The target is a carrier domain-containing protein from Halobacteria.

Target sequence (residues named without a prefix): MSDTQEIRGRVQRIVADRLRADPDAVDPETPFGGETLDAESLDMVEIAEAIEADVGVHVPDEALETVSTVGDLTDYVADRA

Starting antibody Fv (heavy chain H: and light chain L:, each numbered sequentially): VH: QVQLQESGPGLVKPSETLSLTCTVSGFLVSRFAWHWVRQAPGKGLEWLGVIFVRGSTVYNTPFTSRLTISVDTSKNQFSLKLSSVTAADTAVYYCARDKNFAVAHWGQGTLVTVSS VL: EIVLTQSPDFQSVTPKEKVTITCRASQSVGSNLHWYQQKPDQSPKLLIKHASTLESGIPSRFSGSGSGTDFTLTINSLEAEDAATYYCQQSRSLPRTFGQGTKLEIK

Structure prediction before any mutation:
Amino acid sequence: MSDTQEIRGRVQRIVADRLRADPDAVDPETPFGGETLDAESLDMVEIAEAIEADVGVHVPDEALETVSTVGDLTDYVADRA
Amino acid sequence: QVQLQESGPGLVKPSETLSLTCTVSGFLVSRFAWHWVRQAPGKGLEWLGVIFVRGSTVYNTPFTSRLTISVDTSKNQFSLKLSSVTAADTAVYYCARDKNFAVAHWGQGTLVTVSS
Amino acid sequence: EIVLTQSPDFQSVTPKEKVTITCRASQSVGSNLHWYQQKPDQSPKLLIKHASTLESGIPSRFSGSGSGTDFTLTINSLEAEDAATYYCQQSRSLPRTFGQGTKLEIK
Repeated sequence: MSDTQEIRGRVQRIVADRLRADPDAVDPETPFGGETLDAESLDMVEIAEAIEADVGVHVPDEALETVSTVGDLTDYVADRA
Repeated sequence: QVQLQESGPGLVKPSETLSLTCTVSGFLVSRFAWHWVRQAPGKGLEWLGVIFVRGSTVYNTPFTSRLTISVDTSKNQFSLKLSSVTAADTAVYYCARDKNFAVAHWGQGTLVTVSS
Repeated sequence: EIVLTQSPDFQSVTPKEKVTITCRASQSVGSNLHWYQQKPDQSPKLLIKHASTLESGIPSRFSGSGSGTDFTLTINSLEAEDAATYYCQQSRSLPRTFGQGTKLEIK
């Protein structure tokens, strides 16, 4: 069983990498749809696929379209890892 | 250069199915989520549903038994079917692209009248 | 379902004045609140996304503020072309919902 903090860190790295964001600008309060991350629906699908491949947690479409911040997503994944 | 255009019959008889198509140019329909919104004459905006990139759909509660949203990637279109219509379904129907989770890039809208 | 309540429903306004429209959510939406302008016989136009981010091509006299449950759209120095109906819309949850609208008329 992986450490919950390790899972959160892995998800944050996936988000920063896939959205080509500065890792230092990505924290739990950072919104996906705001100017920093500027995420679109396809980006979120690609992030979800990377999370499933790396962590083994499935993120369904409804969850992807209702997470607001990076922290919402990391919480979702960590709670189910 | 991004254009969404609704098309379909402007007049539909009660109890029949309202069927609309949104033709998309400037984006691949397969790369975005897509919304349908309607507005009854003189009334506010009513969100009908969305189809997500992976093809799942969510419909507003009053429409879950009557509404189908689908995508045709070969024609770069997405569609709405609303079954068992009544006069209460008379409205302007808009298609729209999802942008950063907002309902953005709206079509011009098409009036559908439900009447005998 | 998140209910959005706008205030006022209707406002008669004078050009060059500051206009404020509010939107209150029945539960927190964070910053997932967007504002639209709809002129007669036109489709809605996105003005502001994510509470405060001005959409490209929208005049800087429009601004948005707020988070959680209380949001404000502000028009600094109203122009005649701003006569329209304004809607808020939340993207925090499904179904997506719109406010009932605020109609602005020029005096």

Nothing here is measured in a lab: the structures are predicted, and each effect is judged by how the model scores the interface.

What happens when H:K99N in CDR-H3 is paired with L:R92N in CDR-L3? The pair comes out far behind the starting design in the prediction. Beforehand, H:Lys99 only grazes target Glu40, while L:Arg92 hydrogen-bonds to the backbone of target Thr66. Afterwards, the model cannot place the binder reliably. Losing two positive charges against an acidic target is a plausible cause, though neither change can be blamed alone.

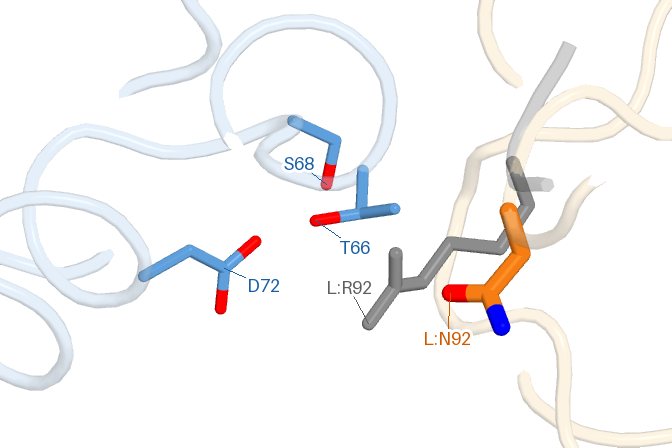
L:R92N near target Thr66, Ser68 and Asp72, with the old side chain gray, the new one orange and target residues blue. The close-ups each come from a single predicted structure, whose polar contacts are dashed; the text follows the consensus of the predictions, so the two can differ.

How does H:R54Y in CDR-H2 fare together with L:S91K in CDR-L3? This step is inferior by the score, so the start remains the incumbent. H:Arg54 lies against target Val45, forms a salt bridge with Asp61 and hydrogen-bonds to the Val59 backbone. Tyrosine touches Leu42 and Val45 but makes neither polar link, which may explain the result. Position L:91 hardly reaches Glu65 with either side chain.

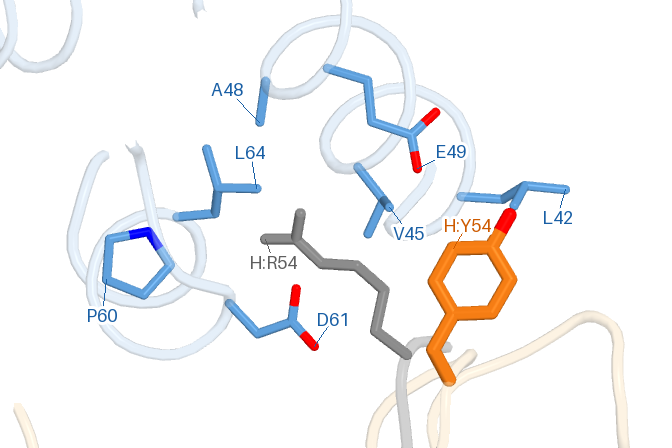
H:R54Y among target Leu42, Val45 and Asp61.

Does CDR-H3 benefit from H:N100R? No, the variant comes out behind in the prediction. H:Asn100 hydrogen-bonds to target Asp38, the Ala39 backbone and, through its own backbone, Glu40. Arginine substitutes salt bridges to Asp38 and Glu40, but neighbouring H:Phe101 loses Gly33 and Met44. The long side chain seems to match the charge at the expense of fit.

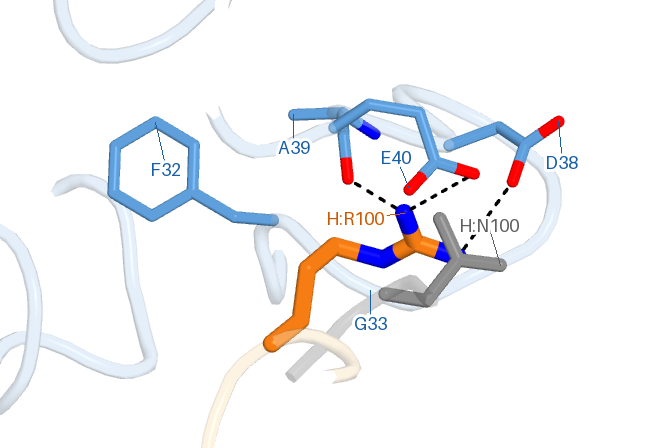
H:N100R beside target Asp38, Ala39 and Glu40.

What does reversing a CDR-H2 charge with H:R54D do? It leaves the design far inferior by the score, with no dependable pose. Aspartate cannot donate arginine's hydrogen bond to the target's Val59 backbone, and it would probably repel Asp61, the former salt-bridge partner.

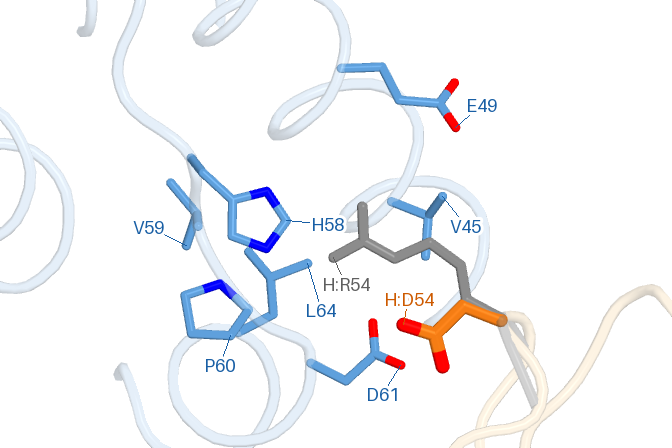
H:R54D laid onto the earlier design's pose, near target Val45, Val59 and Asp61.

How does a smaller hydrophobic residue in CDR-H3, H:F101V, compare? It comes out behind the incumbent in the prediction. The H:Phe101 ring rests against target Phe32, Gly33, Met44 and Glu65, whereas valine meets Glu65 and Ser68. Hydrogen bonds from H:Asp98 to Ser41 and from H:Asn100 to Asp38 also disappear, suggesting that the large ring helps seat the whole loop.

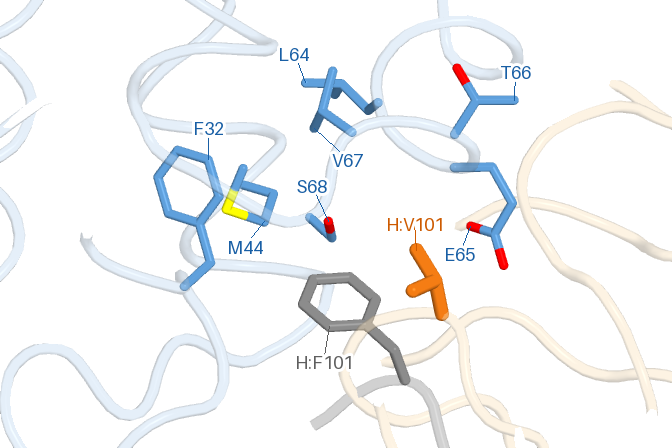
H:F101V with target Phe32, Met44, Glu65 and Ser68.

What follows from L:R96P in CDR-L3? The design is superior by the score and becomes the incumbent. L:Arg96 forms a salt bridge with target Glu65 and hydrogen-bonds to its backbone. Proline makes no lasting contact, although L:Arg92 gains a salt bridge to Asp72. These contacts do not fully explain the gain; proline may favor a loop shape that suits the target.

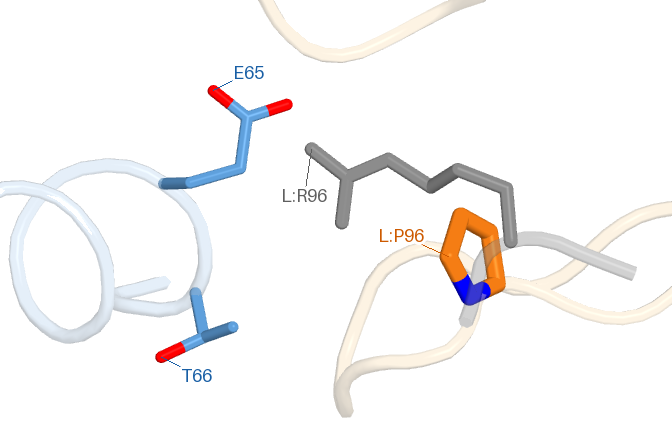
L:R96P near target Glu65 and Thr66.

With L:Pro96 carried forward, what is the effect of H:V53D in CDR-H2? The prediction puts it far behind. H:Val53 sits against Ser41 and Val45 on a target helix, and with aspartate the model finds no convincing placement. Burying a charge against this partly hydrophobic surface is probably costly.

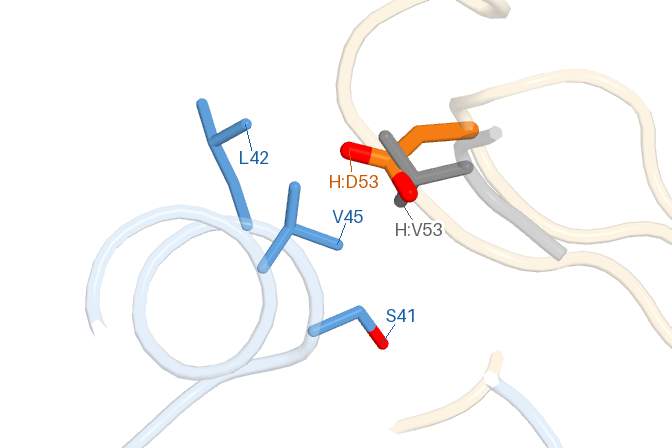
H:V53D laid onto the earlier design's pose, beside target Ser41, Leu42 and Val45.

What if H:R31E in CDR-H1 accompanies H:N100P in CDR-H3? The pair comes out ahead in the prediction, and both changes join the incumbent. Position H:31 touches target Leu42 before and after. H:Pro100 trades asparagine's hydrogen bonds for close contact with Ala39, Glu40, Ser41 and Met44. Meanwhile, H:Arg97 gains a salt bridge to Glu40 and H:Lys99 gains bridges to Asp38 and Glu40, although H:Phe101 loses Gly33 and Met44. Proline may hold the loop's basic residues toward these acids, but the step does not separate the two changes.

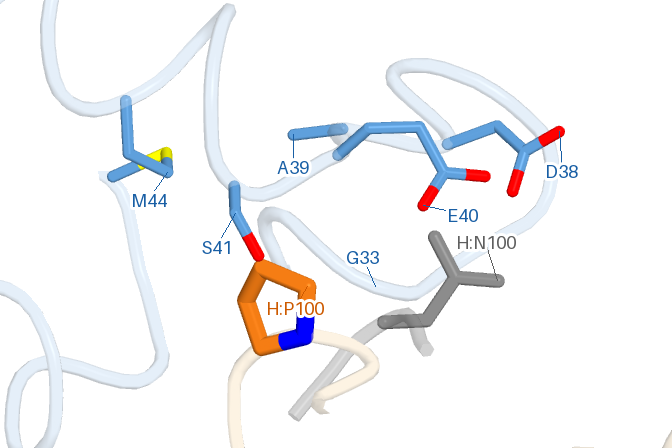
H:N100P with target Asp38, Ala39, Glu40, Ser41 and Met44.

Does adding a hydroxyl in CDR-H1 through H:F32Y matter? The variant is about level by the score and is not kept. Either ring lies against target Glu40, so the hydroxyl appears to add little.

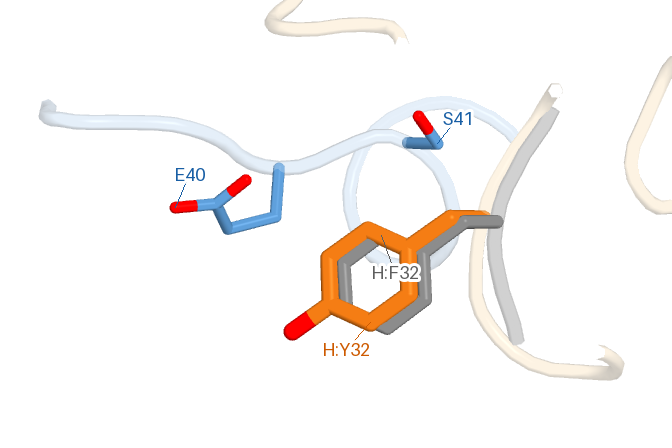
H:F32Y beside target Glu40 and Ser41.

How does H:R54Y do by itself on this incumbent? It comes out far behind in the prediction. Tyrosine keeps contact with target Val45 and finds a hydrogen bond to Glu49, but gives up the Asp61 salt bridge and the bond to the Val59 backbone. A neutral hydrogen bond elsewhere is apparently a poor substitute for them.

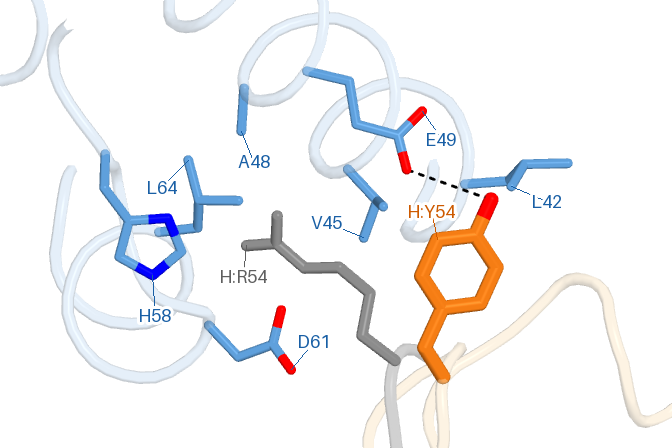
H:R54Y near target Val45, Glu49 and Asp61.

What comes of combining H:A33R in CDR-H1 with L:R92A in CDR-L3? By the score the result is far inferior, and its pose is uncertain. In the incumbent, H:Ala33 just brushes target Ser41, and L:Arg92 has only marginal contact with Thr66 and Asp72. Arginine may be too bulky at H:33, or the light chain may miss its charge; the step cannot tell which.

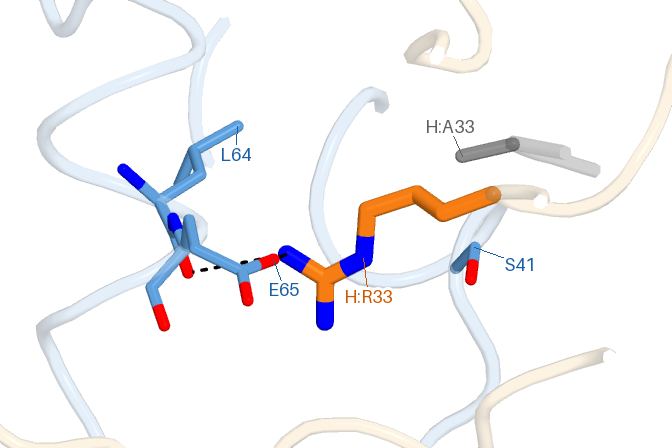
H:A33R with target Ser41, Leu64 and Glu65.

Where does H:F32Y land when joined by H:R54I? It lands far behind in the prediction. With no reliable pose, neither the ring's contact with target Glu40 nor any replacement for arginine's links to Val59 and Asp61 can be traced. Since H:F32Y alone is neutral, the likely cause is isoleucine, whose side chain offers no charge or hydrogen bond.

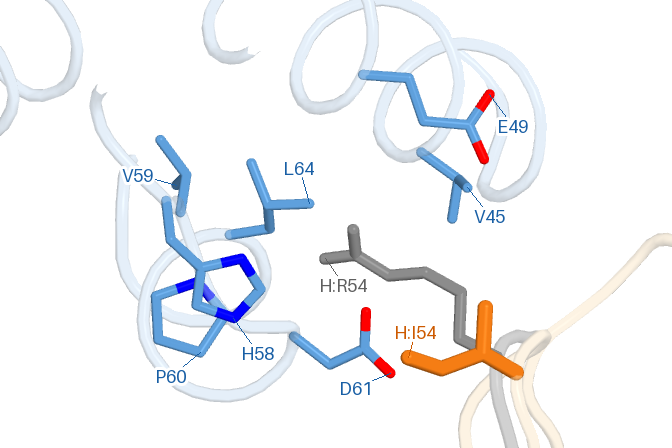
H:R54I near target Val45, Val59 and Asp61.

How do H:P100I in CDR-H3 and L:S93K in CDR-L3 perform together? They are inferior to the incumbent by the score. Isoleucine retains proline's contacts with target Ala39 and Glu40 but not Ser41 and Met44, and framework residue L:Lys49 loses its hydrogen bond to the Gly33 backbone. Position L:93 only skims Thr66 either way. A poorer fit of CDR-H3 is plausible, though the new lysine may contribute.

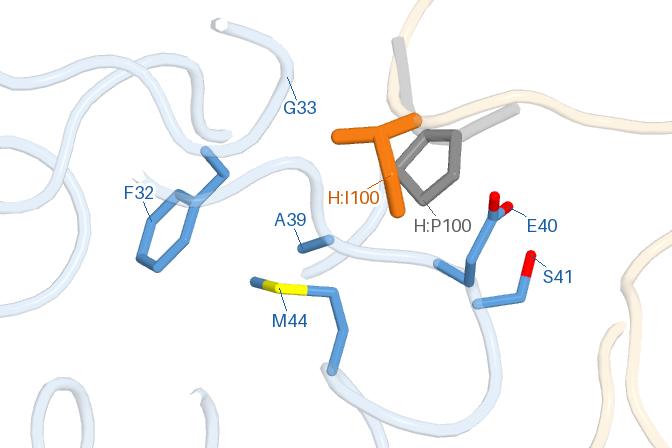
H:P100I among target Ala39, Glu40, Ser41 and Met44.

What does H:K99N do on its own? It comes out behind in the prediction. In this incumbent, H:Lys99 forms salt bridges with target Asp38 and Glu40, while the shorter, neutral asparagine scarcely reaches Ala39 and Glu40. H:Phe101 also loses contact with Glu65. This acidic loop seems to reward lysine's reach and charge.

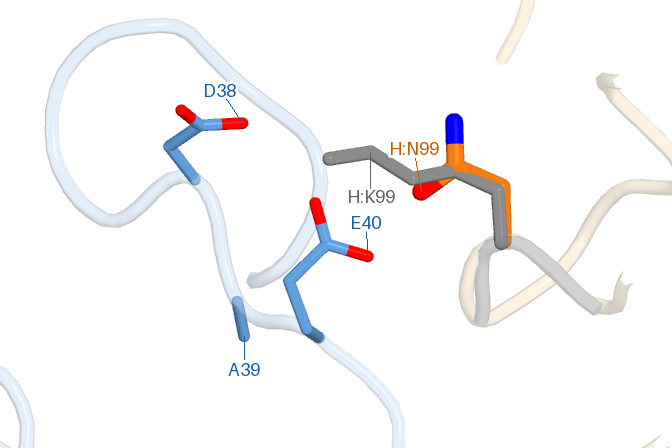
H:K99N beside target Asp38, Ala39 and Glu40.

What results from H:E31M in CDR-H1 plus H:R54H in CDR-H2? The combination is far inferior by the score. Methionine touches target Leu42 just as glutamate does, but histidine keeps only Val45 of arginine's partners. Being shorter and mostly uncharged, it probably cannot hold Val59 and Asp61, although an effect of H:E31M is not excluded.

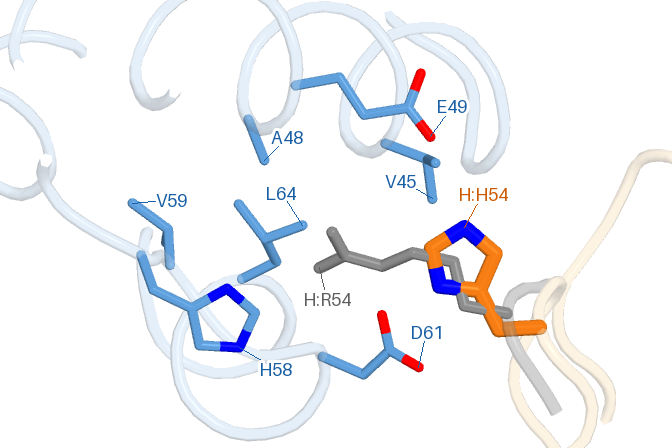
H:R54H with target Val45, Val59 and Asp61.

Does L:S91N in CDR-L3 shift the balance? It comes out roughly even in the prediction, so the incumbent stands. Serine has only glancing contact with target Glu65 and Thr66, whereas asparagine hydrogen-bonds to the Glu65 side chain and backbone. However, the H:Arg97 bridge to Glu40 and the L:Asn32 bond to Ser68 are lost, perhaps cancelling the gain.

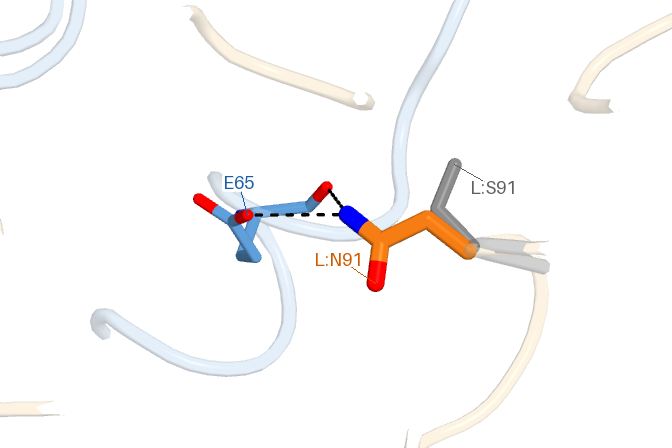
L:S91N next to target Glu65.

The best design overall carries L:R96P, H:R31E and H:N100P. It comes out ahead of the start in the prediction, and its interface is modelled with moderate confidence.

Its sequence is: VH: QVQLQESGPGLVKPSETLSLTCTVSGFLVSEFAWHWVRQAPGKGLEWLGVIFVRGSTVYNTPFTSRLTISVDTSKNQFSLKLSSVTAADTAVYYCARDKPFAVAHWGQGTLVTVSS VL: EIVLTQSPDFQSVTPKEKVTITCRASQSVGSNLHWYQQKPDQSPKLLIKHASTLESGIPSRFSGSGSGTDFTLTINSLEAEDAATYYCQQSRSLPPTFGQGTKLEIK

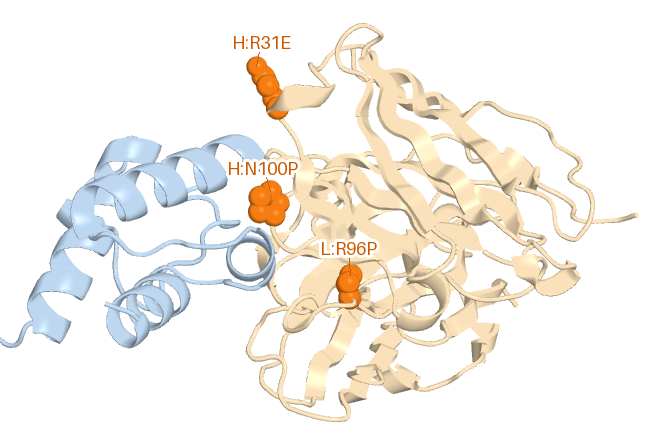
The final complex, with the target pale blue, the binder pale orange and side chains that differ from the start as orange spheres.

The predictions favor a binder that meets this acidic target with well-placed positive charges. The clearest is arginine at H:54, which links Asp61 and the Val59 backbone while covering Val45. Lysine at H:99 serves Asp38 and Glu40, with H:Arg97 also reaching Glu40. Around these charges, the predictions favor a small hydrophobic residue at H:53 against Ser41 and Val45, and a large aromatic one at H:101 against target Phe32 and Glu65. Proline is favored at L:96, and also at H:100, where its gain is seen only together with H:Glu31.

They disfavor aspartate at H:53, every tested replacement of H:Arg54, shrinking H:Phe101 to valine and exchanging H:Lys99 for asparagine. Extra polar contacts are not enough by themselves: arginine at H:100 and asparagine at L:91 both make new ones while others are lost, and neither improves the predicted interface.